The target is an SCP domain-containing protein from Corynebacterium.

Target sequence: MAFSRKFFTALAATTVISAGIPAAASAQPASSAQPNPVWPTPEVLTAGSSAASAGVASWSLEQATKLHLLAMGHHRNEEAQRIAQDWANQAARGEVEFHANVGRGHTAHDRGTGNIYRLAPHEAAQRIAWLLSPTNRTGDGKGFGVSGVDAHGNVYLAEFFLH

Starting minibinder sequence: MSAFNREFLMSFLRPKLRRSGGSSPGSSGAFSVEEIANMSPEELQAFFERLSEALRELDAMSDEELMQLIKEVRRA

All structures and effects on binding described here are computed predictions, not measurements.

The first variant changes the binder's L to E at position 13 and E to P at position 34, and the predicted effect is neutral. L13, in helix 1, only grazes target L132 and P134, while E13 makes no lasting contact, and neither does either residue at position 34 in helix 2. The binder adopts a different pose, and the starting design remains the template.

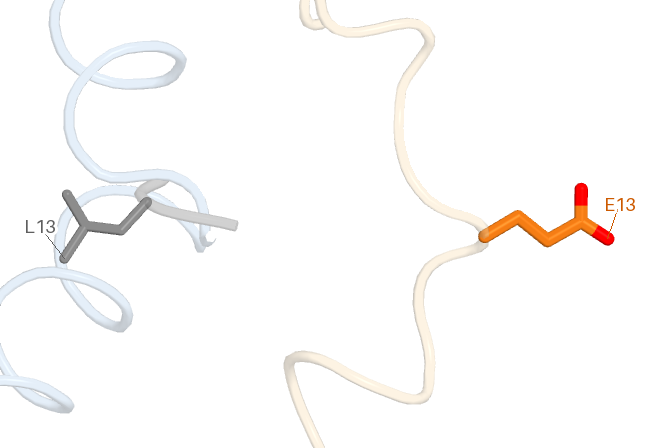
L to E at position 13, with no target residue near enough to draw; close-ups show old side chains in gray, new ones in orange and target residues in blue. Only one of the repeated predictions is pictured each time, with dashes for its possible hydrogen bonds; the discussion ignores those that don't recur across predictions.

With L to R at position 66, in helix 4, the modelled interaction gets weaker. L66 rests against target L67 and L70, whereas the variant cannot be placed reliably. A charged side chain probably suits this pair of leucines poorly.

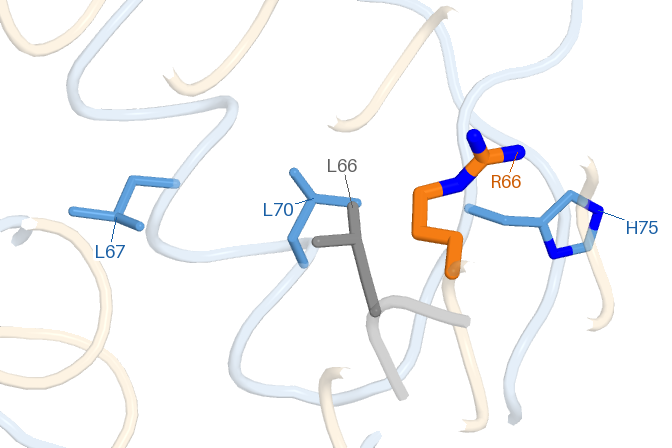
L to R at position 66, with target L67, L70 and H75.

Substituting D to W at position 63, also in helix 4, has a negative predicted effect. D63 lies against target L70 and forms a salt bridge with target R76. With tryptophan the pose is uncertain, perhaps because the rigid ring is too bulky here.

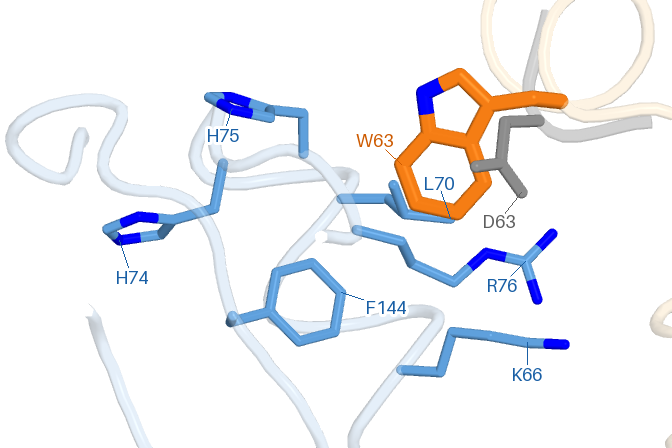
D to W at position 63, with target residues including K66, L70 and R76.

Combining E to I at position 34 with L to E at position 55 makes the modelled interaction much weaker, and no dependable pose emerges. E34 has no stable target contact, but L55 in helix 3 packs against target W59, S60 and Q63. Putting a charge there is the likelier cause, although the substitutions are not separated.

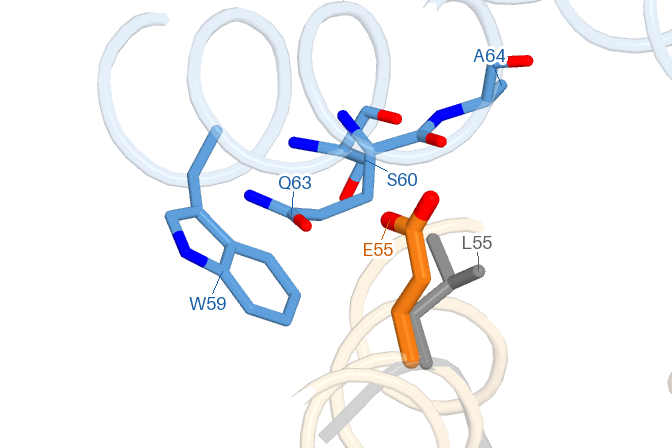
L to E at position 55, with target W59, S60, Q63 and A64.

For R to I at position 14, in helix 1, the predicted effect is negative. R14 just brushes target P134, I14 holds no contact, and the pose shifts. So marginal a contact does little to explain the result.

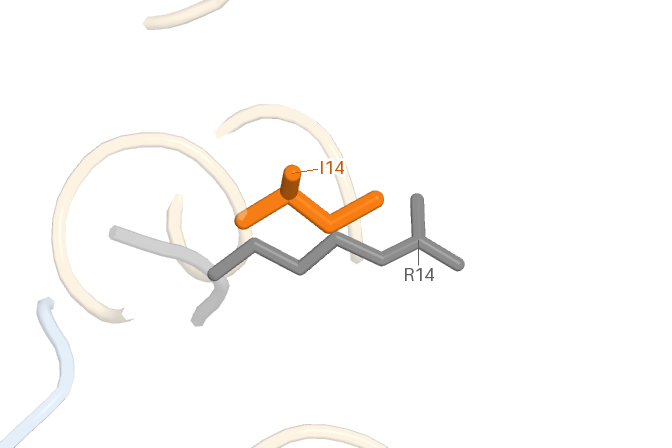
R to I at position 14, with no target residue near enough to draw.

The next variant pairs L to Y at position 58 with D to N at position 63, and the modelled interaction weakens. In helix 3, Y58 loses the leucine's contact with target L67. N63 still touches target R76 but gives up the salt bridge and the contact with target L70. The binder moves, and either substitution could be responsible.

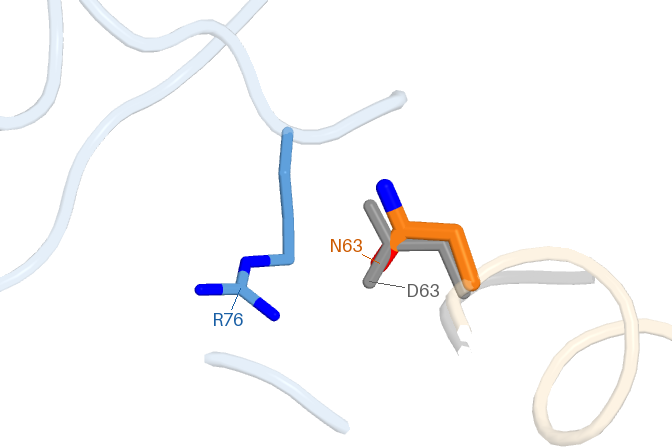
D to N at position 63, with target R76.

With F to L at position 48, in helix 3, the modelled interaction gets stronger. F48 spans target V56, A57, S60, P121, A124, A125 and I128; L48 keeps V56, A57 and A125 and adds S53. The smaller hydrophobic side chain may let the binder settle differently: its Q45 now hydrogen-bonds to the backbone of target S53, and its R74 trades the backbone of target T135 for that of L132 and S133. This variant becomes the template.

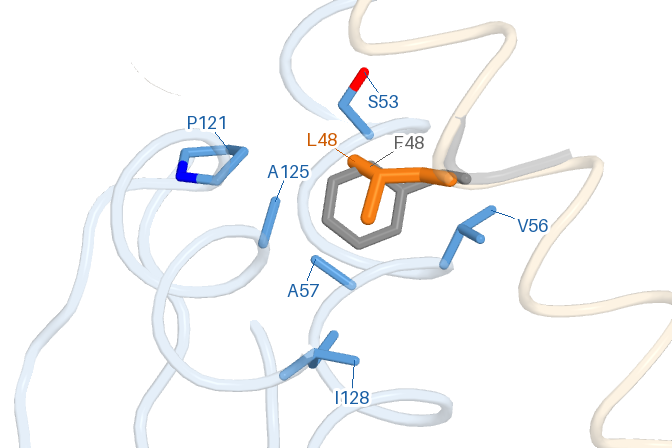
F to L at position 48, with target S53, V56, A57, P121, A125 and I128.

Changing I to V at position 36, in helix 2, is negative in the prediction. V36 keeps the packing on target A125 and Q126 and adds a backbone hydrogen bond to target H122. As the pose shifts, however, binder Q45 and R74 lose their bonds to the backbone of target S53 and L132, which may outweigh the gains in this template.

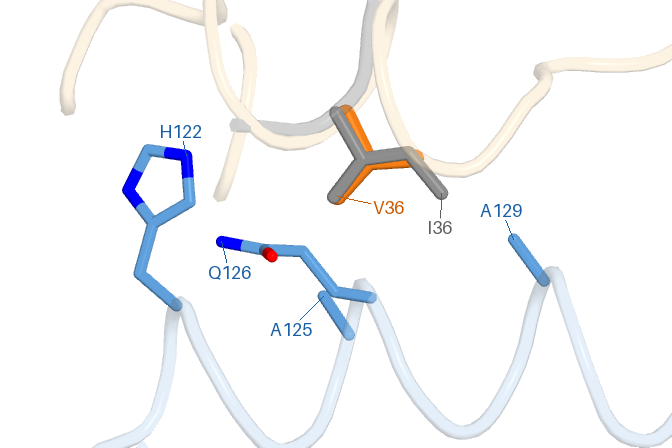
I to V at position 36, with target H122, A125, Q126 and A129.

L to Q at position 44, in helix 3, has a strongly negative predicted effect. L44 covers target P121 and H122, while Q44 reaches only H122, and the shifted binder loses the bond from its Q45 to target S53. A polar amide is probably a poor partner for the proline ring.

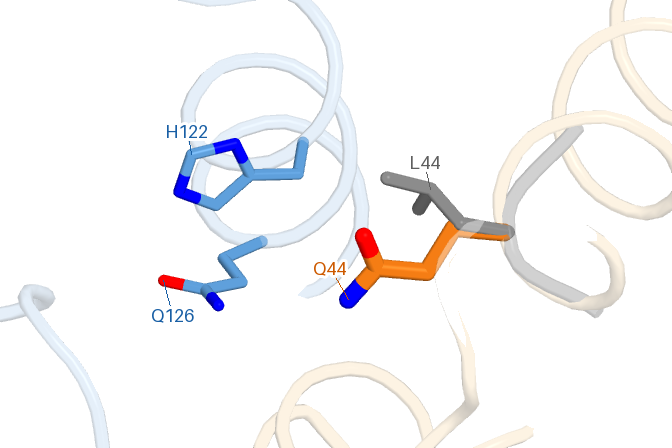
L to Q at position 44, with target H122 and Q126.

When P to W at position 15 accompanies K to H at position 16, the modelled interaction becomes far weaker, with no reliable pose. In the template's helix 1, P15 hardly reaches target P134 and K16 has no persistent contact, so lost contacts do not account for the drop.

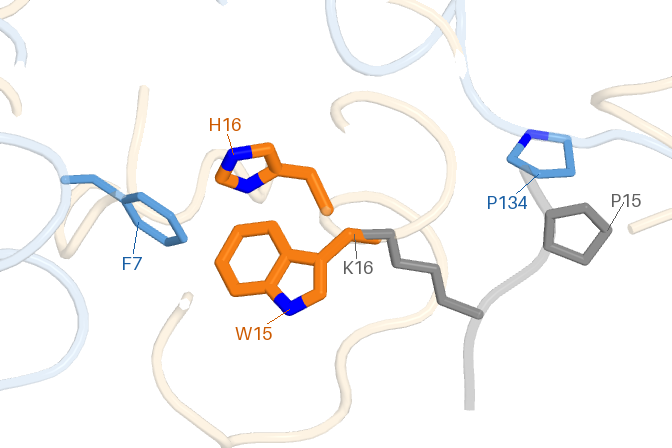
P to W at position 15 and K to H at position 16, with target F7 and P134.

G to A at position 29, in a loop, together with A to P at position 46, in helix 3, gives a negative predicted effect. Neither position holds a target contact before or after, but the pose shifts and binder R74 loses its bond to target L132. Proline may disturb the helix, or alanine may restrict the loop.

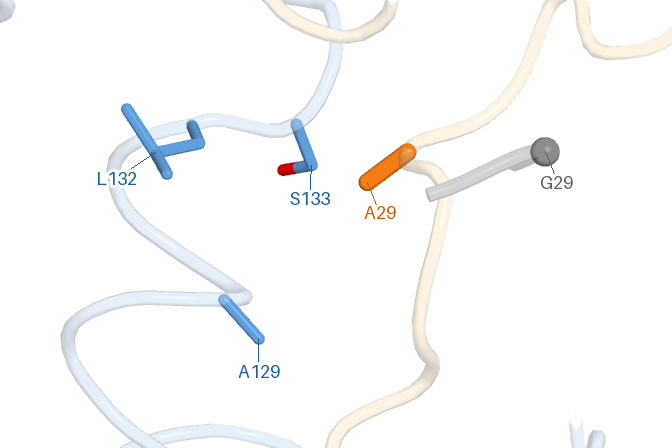
G to A at position 29, with target A129, L132 and S133.

After L to I at position 55, the modelled interaction is much weaker. L55 sits on target W59 and S60, and the isoleucine variant has no trustworthy pose. Isoleucine is similarly hydrophobic but branches next to the backbone, so this site appears to need leucine's shape as well as its nonpolar character.

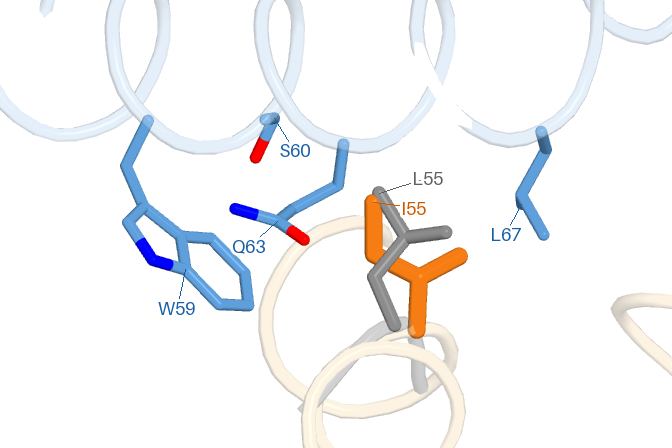
L to I at position 55, with target W59, S60, Q63 and L67.

The predicted effect of R to F at position 74, in helix 4, is negative. R74 hydrogen-bonds to the backbone of target L132 and S133 and lies against P134. In a shifted pose, F74 packs on target L67 and A71 instead, which apparently does not make up for bonds that its ring cannot donate.

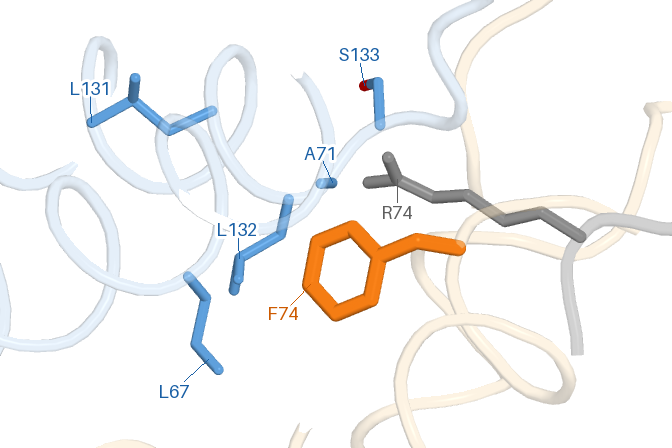
R to F at position 74, with target L67, A71, L131, L132 and S133.

F to S at position 12, in helix 1, sharply weakens the modelled interaction. F12 covers target A129 and L132, and with serine the binder's placement is unresolved. A small polar side chain presumably leaves this hydrophobic patch uncovered.

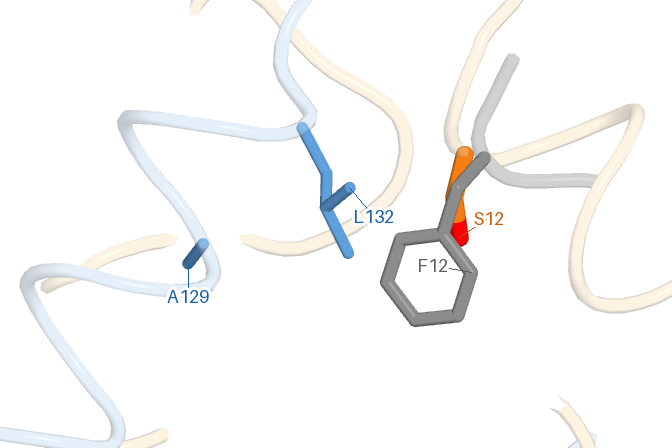
F to S at position 12, with target A129 and L132.

Making I to L at position 36 along with D to M at position 63 has a positive predicted effect. L36 keeps target Q126 but loses A125. M63 packs on target L70 and R76 without a salt bridge, plausibly helped by its flexible, nonpolar chain. The pose shifts, bringing binder L13 onto target L67 and binder K16 into a hydrogen bond with target H68. Neither substitution can be credited alone, and both enter the template.

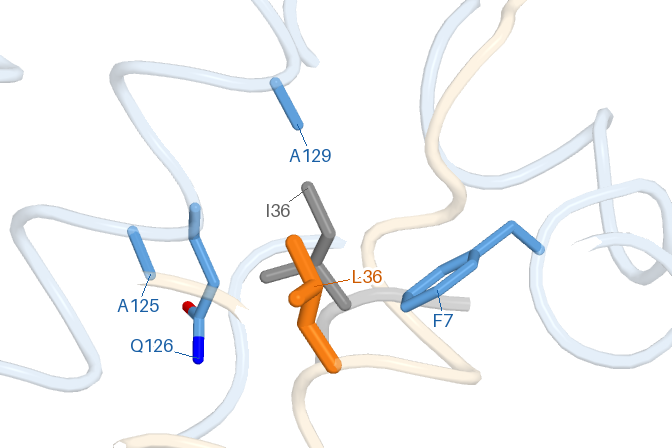
I to L at position 36, with target F7, A125, Q126 and A129.

With L to I at position 66, the predicted effect is strongly negative. L66 now leans on target L70, and the variant yields no dependable pose. Since arginine also scores poorly here, the site seems to favor a nonpolar side chain with leucine's particular branching.

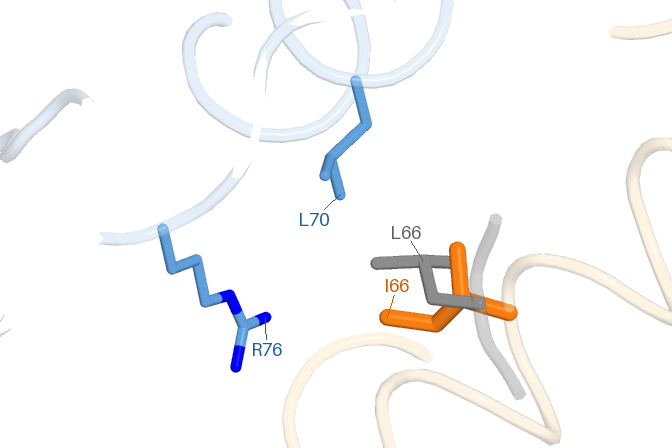
L to I at position 66, with target L70 and R76.

L to V at position 36 strengthens the modelled interaction. V36 regains target A125 alongside Q126, and as the pose adjusts, binder V33 picks up target A129 and W130 while binder A37 meets Q126. The shorter side chain may let helix 2 lie closer. Valine compares unfavorably with isoleucine in the earlier template, so its value seems to depend on the residue it replaces and on the surrounding design. The substitution is carried forward.

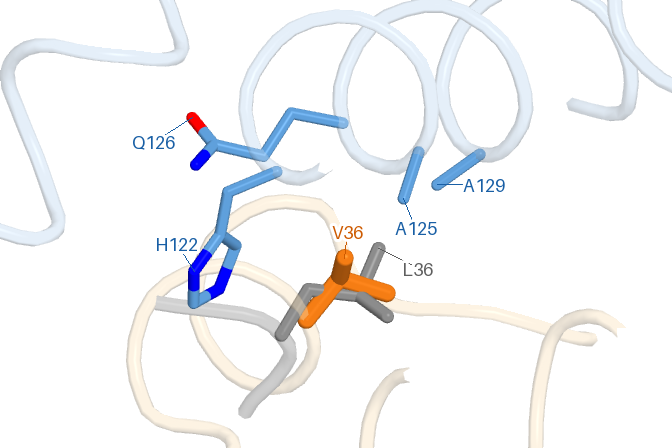
L to V at position 36, with target H122, A125, Q126 and A129.

For K to H at position 16, this time alone, the modelled interaction gets much weaker and the pose becomes uncertain. In this template, K16 packs against target L67, H68, L132 and S133, and hydrogen-bonds to H68, T135 and the backbone of L131 and S133. Histidine is shorter and mostly uncharged, so it probably cannot reproduce that network.

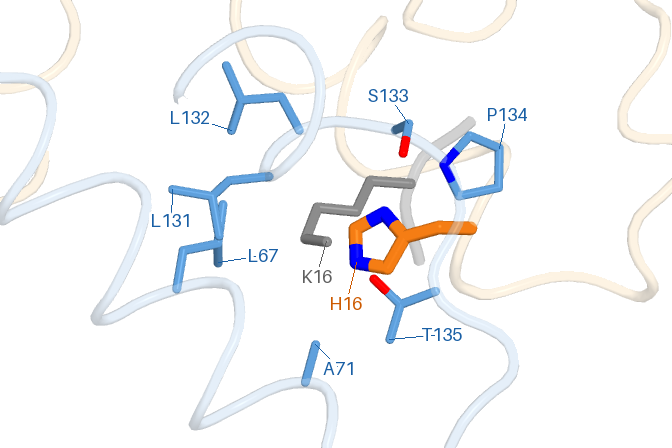
K to H at position 16, with target L67, A71 and L131 to T135.

L to F at position 51, in helix 3, is strongly negative in the prediction. L51 touches target L132, and F51 adds target S60, A64 and I128, but the binder moves and its Q45 loses the bond to target S53. The larger ring may wedge the helix out of place despite its wider contact.

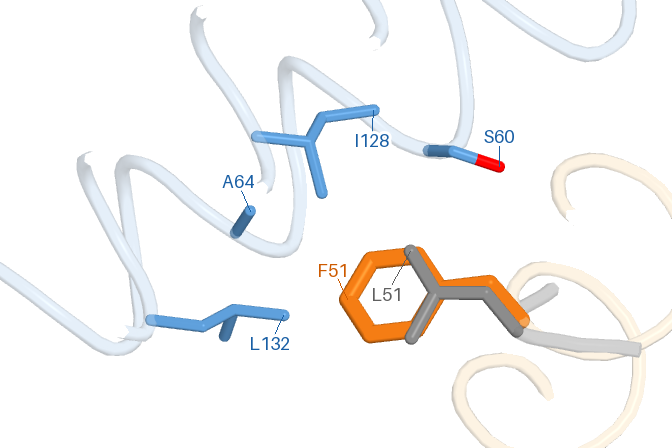
L to F at position 51, with target S60, A64, I128 and L132.

The best design carries F to L at position 48, D to M at position 63 and, by way of leucine, I to V at position 36. Its modelled interaction is much stronger than that of the starting design, and its interface is predicted with confidence.

Final sequence: MSAFNREFLMSFLRPKLRRSGGSSPGSSGAFSVEEVANMSPEELQAFLERLSEALRELDAMSMEELMQLIKEVRRA

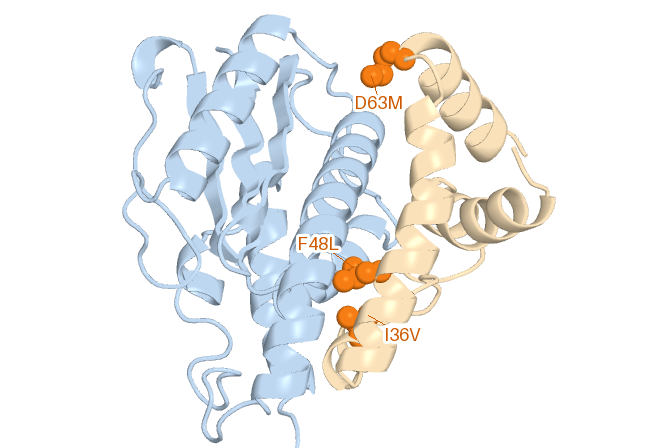
The final complex, with the target in pale blue, the binder in pale orange and side chains that differ from the start as orange spheres.

Against this target, the predictions favor a largely hydrophobic face with closely fitted side chains. Binder helix 3 does best with leucines: L44 on target H122, L48 on A57 and A125, L51 on L132, and L55 on W59, S60 and Q63. Binder F12 supplies a large nonpolar cover for target L132, while binder V33 and V36 fit the target stretch from A125 to W130, with the choice at position 36 depending on context. In helix 4, binder M63 and L66 meet target L70, and a salt bridge to target R76 appears dispensable.

The favored polar contacts often involve the target's backbone. They call for long hydrogen-bond donors on the binder: K16 for target H68 and the L131 to T135 segment, Q45 for target S53, and R74, which finishes on target A71.

The predictions argue against polar or charged side chains at binder positions 12, 44, 55 and 66, isoleucine at 55 and 66, and aromatic rings at 16, 48, 51, 63 and 74. Touching more of the target does not by itself improve predicted binding, so each substitution is best judged by what it does to the whole pose.